The target is a DUF3024 domain-containing protein.

Target sequence: MQTIPDITDNETWIIRTTLRERYNQEVELQLADSEIRLRPSDRELSACPVWYWQWDGCHFVIFKTGDRNYRCQFFYKPYQQYGTGVYEYTDITECAVSLLQAQADHEAKERGDI

Starting binder sequence: SRFNVDVDGYQIVRISFYDENGEVIPDKAIYLAIKEDENGHYSVQFALEADGQGLTDEQAVEILRKEIEASQ

The predicted pose of the binder on its target:
Amino acid sequence: MQTIPDITDNETWIIRTTLRERYNQEVELQLADSEIRLRPSDRELSACPVWYWQWDGCHFVIFKTGDRNYRCQFFYKPYQQYGTGVYEYTDITECAVSLLQAQADHEAKERGDI
Amino acid sequence: SRFNVDVDGYQIVRISFYDENGEVIPDKAIYLAIKEDENGHYSVQFALEADGQGLTDEQAVEILRKEIEASQ
Repeated sequence: MQTIPDITDNETWIIRTTLRERYNQEVELQLADSEIRLRPSDRELSACPVWYWQWDGCHFVIFKTGDRNYRCQFFYKPYQQYGTGVYEYTDITECAVSLLQAQADHEAKERGDI
Repeated sequence: SRFNVDVDGYQIVRISFYDENGEVIPDKAIYLAIKEDENGHYSVQFALEADGQGLTDEQAVEILRKEIEASQ
């Protein structure tokens, strides 16, 4: 099994700071773990740390998939999940900012604010 | 021992959470169904949150299986 490097305090601080700036309040950020085959051709699972939070009925996940590699999704209730249009990021700030912007854009579209 | 489940070409992934003692919370998980898209990239297609329902891994997989089948 390939081992993903542990999350760093700097990565977590960046995410917390990004959330605080977007929401103008502190958000509880939870650490979690996953096991995933990172590529279709992989035969082994990789243990990937996950950052998770909720805001206003939306769930967010950022997977650490390598030394400086990240994937992200947001979702509502079972069966409604969305990405940002980018498969994988190499910068945690870009990942977190893009995730929040994609979710904000989705909410605006659902309200008809276009 | 490892959660390694495939359903109809989807990889089912469990996200596990920890309590204040560093132990896995058995009734709290997120299950994702992941499939390779046309560009060869994995994308999440279905997500199921389990929190406090006593849902087993097998039950969560069966729920996702039904959703996958219904989507075809």

All structures and binding outcomes here are predictions, with no experimental measurements behind them.

## Round 1: E67F

What does E67F do in the binder's helix? Predicted binding is about the same, so the start remains the running best. Glutamate rests against target Y79, whereas phenylalanine meets neighboring P78.

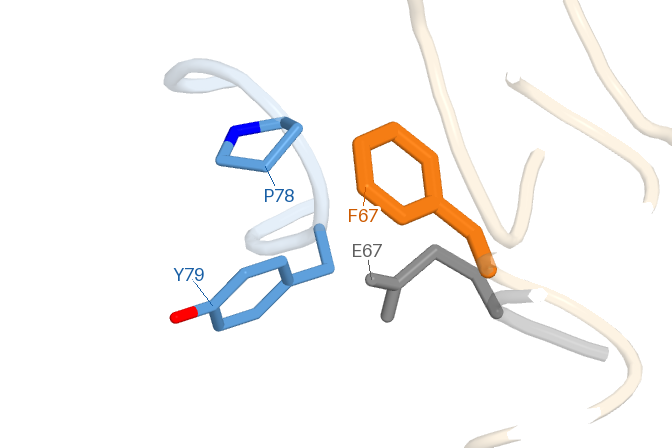
E67F is shown with the old side chain gray, the new one orange, and target P78 and Y79 blue. These views use one predicted model apiece and draw its polar contacts as dashes; the text goes by what most predictions agree on, which may be fewer bonds.

## Round 2: I15L

Does moving a methyl group, with I15L in strand 2, matter? It is predicted to improve binding and is kept. Isoleucine touches target V50 and F63, while leucine here touches only V50. Binder Y18 also gains a backbone hydrogen bond with target L31, so leucine may let the strands pair better.

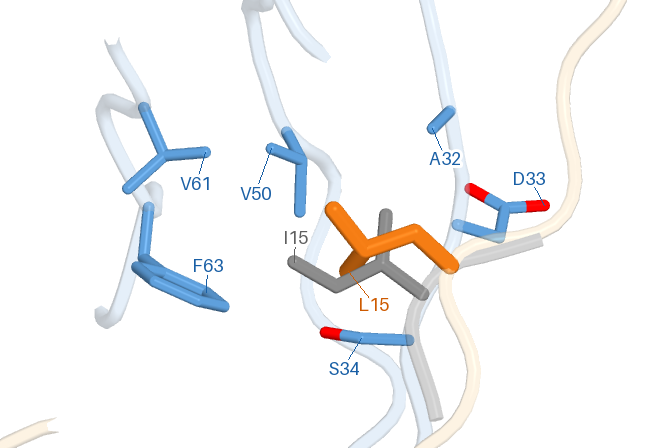
I15L appears with target S34, V50, V61 and F63.

## Round 3: E67L

How does E67L fare in the helix? The calculation disfavors it. Leucine trades target Y79 for P78, as phenylalanine did, so that shift alone explains little. Hydrogen bonds lost elsewhere, to target E35 and Y87, may contribute.

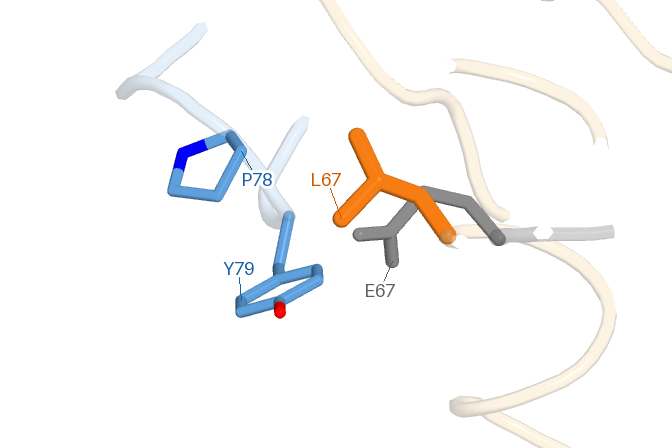
E67L is drawn beside target P78 and Y79.

## Round 4: D6K+S16M+F46L

What follows from D6K+S16M+F46L, in strands 1, 2 and 4? The trio is predicted to weaken binding. Binder K6 puts a like charge beside target R37, where aspartate formed a salt bridge. M16 keeps the binder's backbone bond to target D33, and L46 trades contact with target Y79 for a backbone bond to Q81. Repulsion is a plausible cause, but no swap is isolated.

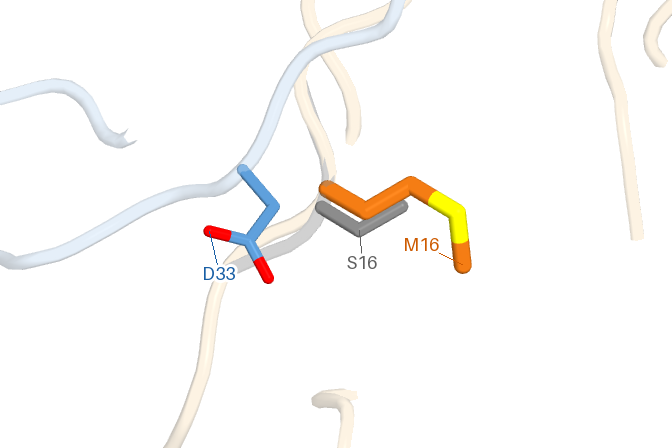
S16M is shown with target D33.

## Round 5: L15K

Can strand 2 take a positive charge through L15K? This is predicted to impair binding. The binder sits differently, with lysine leaving leucine's partner, target V50, to touch F75 and hydrogen-bond to the P78 and Q80 backbones. The original nonpolar patch probably suits a charge poorly.

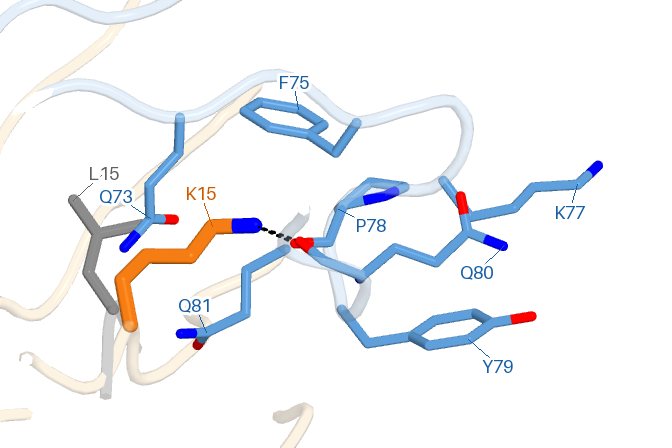
L15K appears near target F75, P78 and Q80, with the old binder laid onto the new pose.

## Round 6: Y18R

What about Y18R, farther along strand 2? The calculation favors it, and it joins the running best. Tyrosine touches target A32 and hydrogen-bonds to D33; arginine forms salt bridges with target D6 and D33, keeping the backbone bond to L31. Either adding the charge or removing the ring could be responsible.

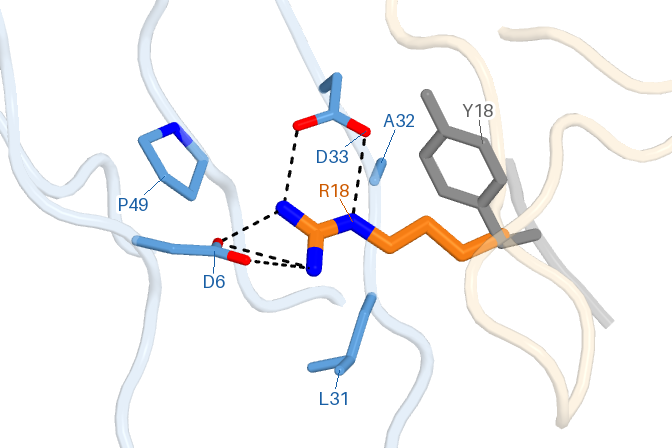
Y18R is drawn with target D6, L31, A32 and D33.

## Round 7: V44I

Does an extra carbon, from V44I in strand 4, count? The prediction hardly moves, and valine stays. Isoleucine retains both packing and a backbone bond with target Q73, and reaches F75 to no evident benefit.

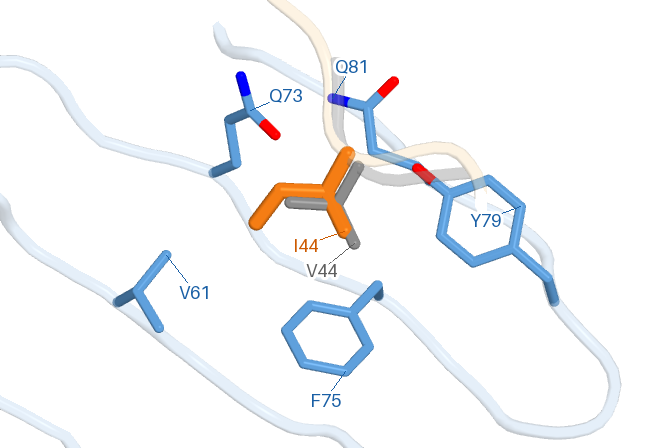
V44I appears beside target Q73 and F75.

## Round 8: L15D

How does strand 2 respond to the negative charge of L15D? Binding is predicted to weaken greatly. Leucine's contacts in the running best, target V50 and F63, give way to a hydrogen bond with S34. That bond probably cannot repay the lost packing and the cost of stripping water from a carboxylate.

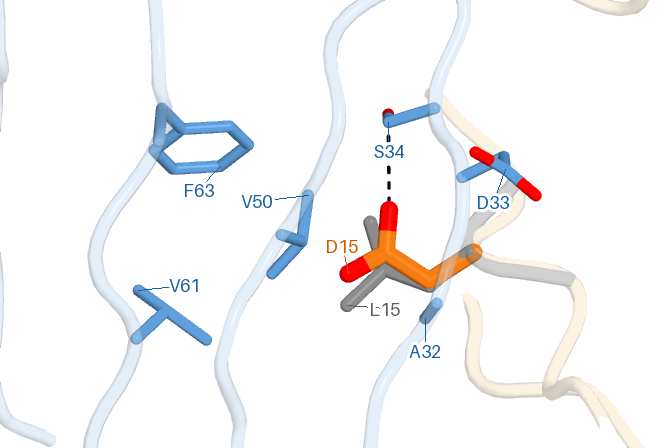
L15D is shown among target S34, V50 and F63.

## Round 9: E49I

What happens when E49I removes a charge from strand 4? The swap is predicted to strengthen binding and is carried forward. Glutamate's hydrogen bond to target Q54 and salt bridge with K77 are replaced by packing against H59. Polar pairs compete with water, so nonpolar contact may be worth more here.

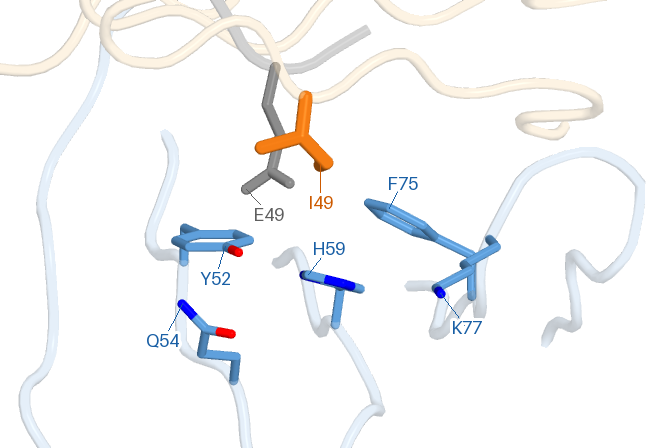
E49I is drawn with target Q54, H59 and K77.

## Round 10: R2S+Q11Y+S16T

Where does R2S+Q11Y+S16T, in the opening loop and strand 2, lead? It is strongly disfavored by the calculation. Binder S2 only grazes target E35, which arginine lay against, and Y11 loses glutamine's hydrogen bond to the target R37 backbone. Binder T16 still pairs with target D33. The lost contacts may explain the drop, though the swaps cannot be judged separately.

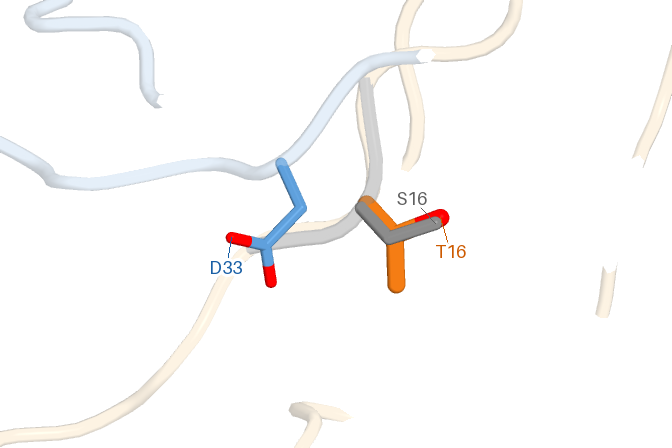
S16T appears next to target D33.

## Round 11: Y42E

What does Y42E change in strand 4? Predicted binding holds roughly level, and tyrosine stays. Tyrosine lies along target R37 to P40 and makes a backbone bond to Y87, while glutamate scarcely reaches them. The contacts do not explain why this costs so little.

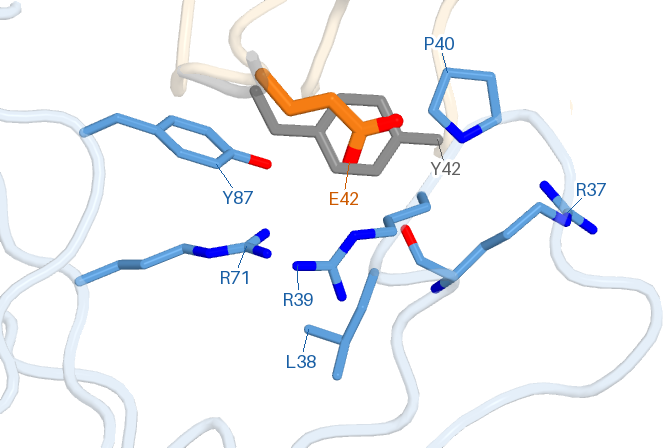
Y42E is shown with target R37 to P40 and Y87.

## Round 12: Q11R

Does Q11R suit strand 2? It is predicted to impair binding. Glutamine's hydrogen bond to the target R37 backbone disappears, and arginine brings its own positive charge close to R37, which probably repels it.

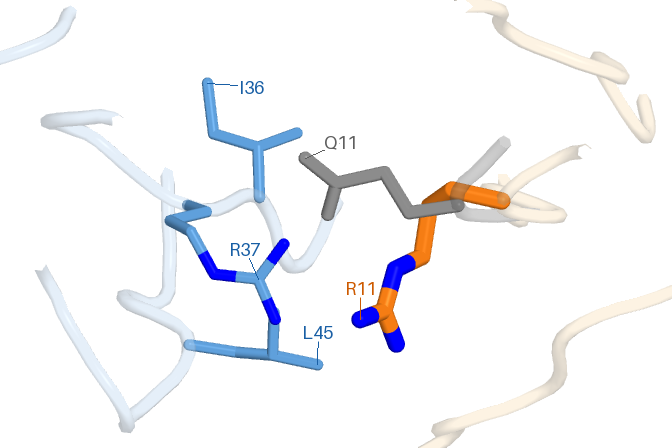
Q11R is drawn near target I36, R37 and L45.

## Round 13: R18V

What comes of shortening a strand 2 side chain with R18V? The calculation shows no real preference, so arginine remains. Valine keeps the packing and backbone bond with target L31 but loses the salt bridges to target D6 and D33. The earlier gain may therefore owe more to removing tyrosine than to adding charge.

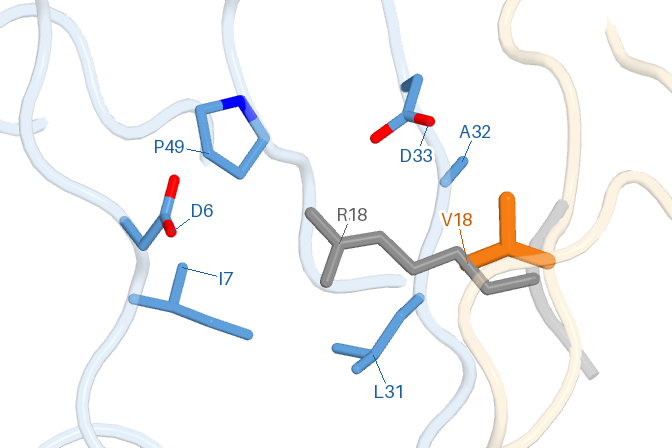
R18V appears with target D6, L31 and D33.

## Round 14: I34L+V44I+A47E

How does I34L+V44I+A47E perform across strands 3 and 4? The set is predicted to improve binding and enters the running best. Binder L34 merely brushes target I36, where isoleucine had no steady contact, and I44 adds contact with target Q81. Binder E47 keeps alanine's contact with target F75, leans on Y79, and hydrogen-bonds to Q81 and the Y79 backbone. V44I alone was neutral, which makes E47 a plausible contributor, but its effect is not isolated.

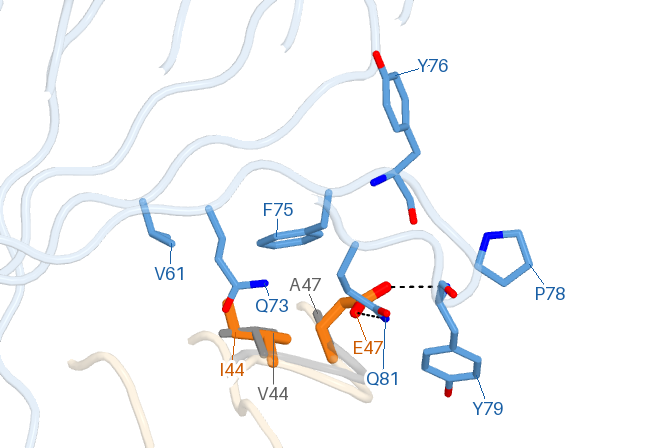
A47E and V44I are shown with target Q73, F75, Y79 and Q81.

## Round 15: E36F

What does a ring bring to strand 3 through E36F? It is predicted to weaken binding sharply. Glutamate touches target P40, while phenylalanine spreads over L38, R39 and P40, and binder Y42 loses the last two. Since Y42E shed those contacts harmlessly, the cause remains unclear.

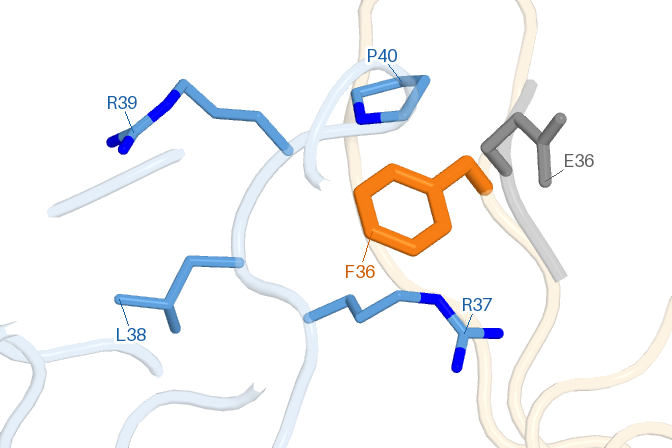
E36F is drawn against target L38, R39 and P40.

## Round 16: N4F

How does N4F play out in the opening loop? Predicted binding is essentially unchanged, and asparagine stays. Phenylalanine still touches target L45 and trades a hydrogen bond to the E35 backbone for contact with R37, perhaps an even exchange.

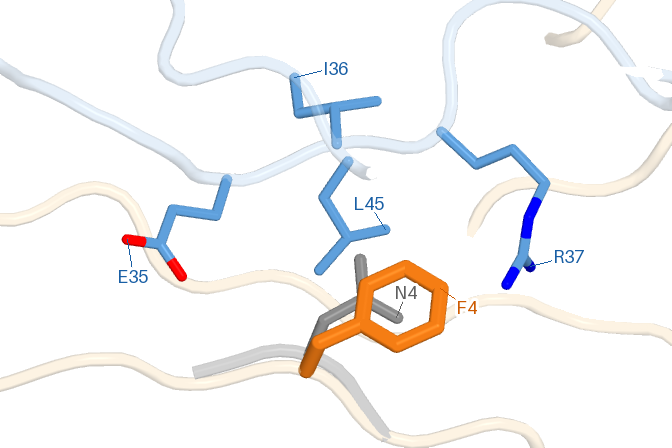
N4F appears beside target E35, R37 and L45.

## Round 17: D6E

Does lengthening the binder's strand 1 acid with D6E matter? The calculation disfavors it. Aspartate now hardly reaches target R37, whereas glutamate forms a salt bridge. Binder N4 loses its bond to target E35, but N4F tolerated that, so the contacts offer no clear explanation.

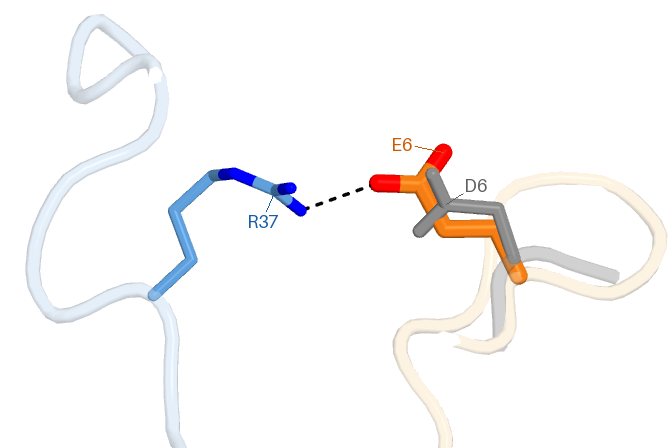
D6E is shown with target R37.

## What the predictions favor

The overall best design carries I15L+Y18R+I34L+V44I+A47E+E49I and is predicted to bind far better than the start.

Final binder sequence: SRFNVDVDGYQIVRLSFRDENGEVIPDKAIYLALKEDENGHYSIQFELIADGQGLTDEQAVEILRKEIEASQ

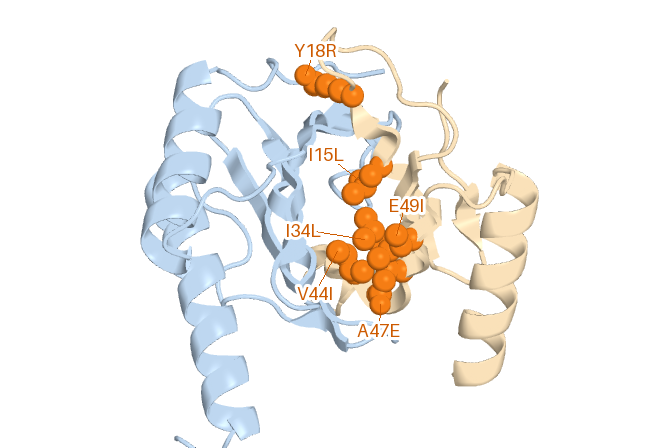
The final complex shows the target in pale blue and the binder in pale orange, with side chains that differ from the start as orange spheres.

The predictions favor a binder whose strand 2 pairs backbone to backbone with target L31 and D33. Binder position 15 does best with a nonpolar side chain, leucine over isoleucine, against target V50 and F63. At position 18, arginine and valine serve about equally, with arginine preferred to tyrosine.

Along strand 4, they favor nonpolar I49 against target H59 and K77. They also favor the set of binder L34, I44 and E47, whose last two members engage target Q73, F75, Y79 and Q81. Near target R37, the preference is for a neutral, hydrogen-bonding glutamine at binder position 11 and aspartate over glutamate at position 6.

The calculation argues against either charge at binder position 15, positive charge beside target R37, phenylalanine at binder position 36 and leucine at 67. Binder positions 4 and 42 tolerate the swaps tried, a reminder that a visible contact need not add to predicted binding.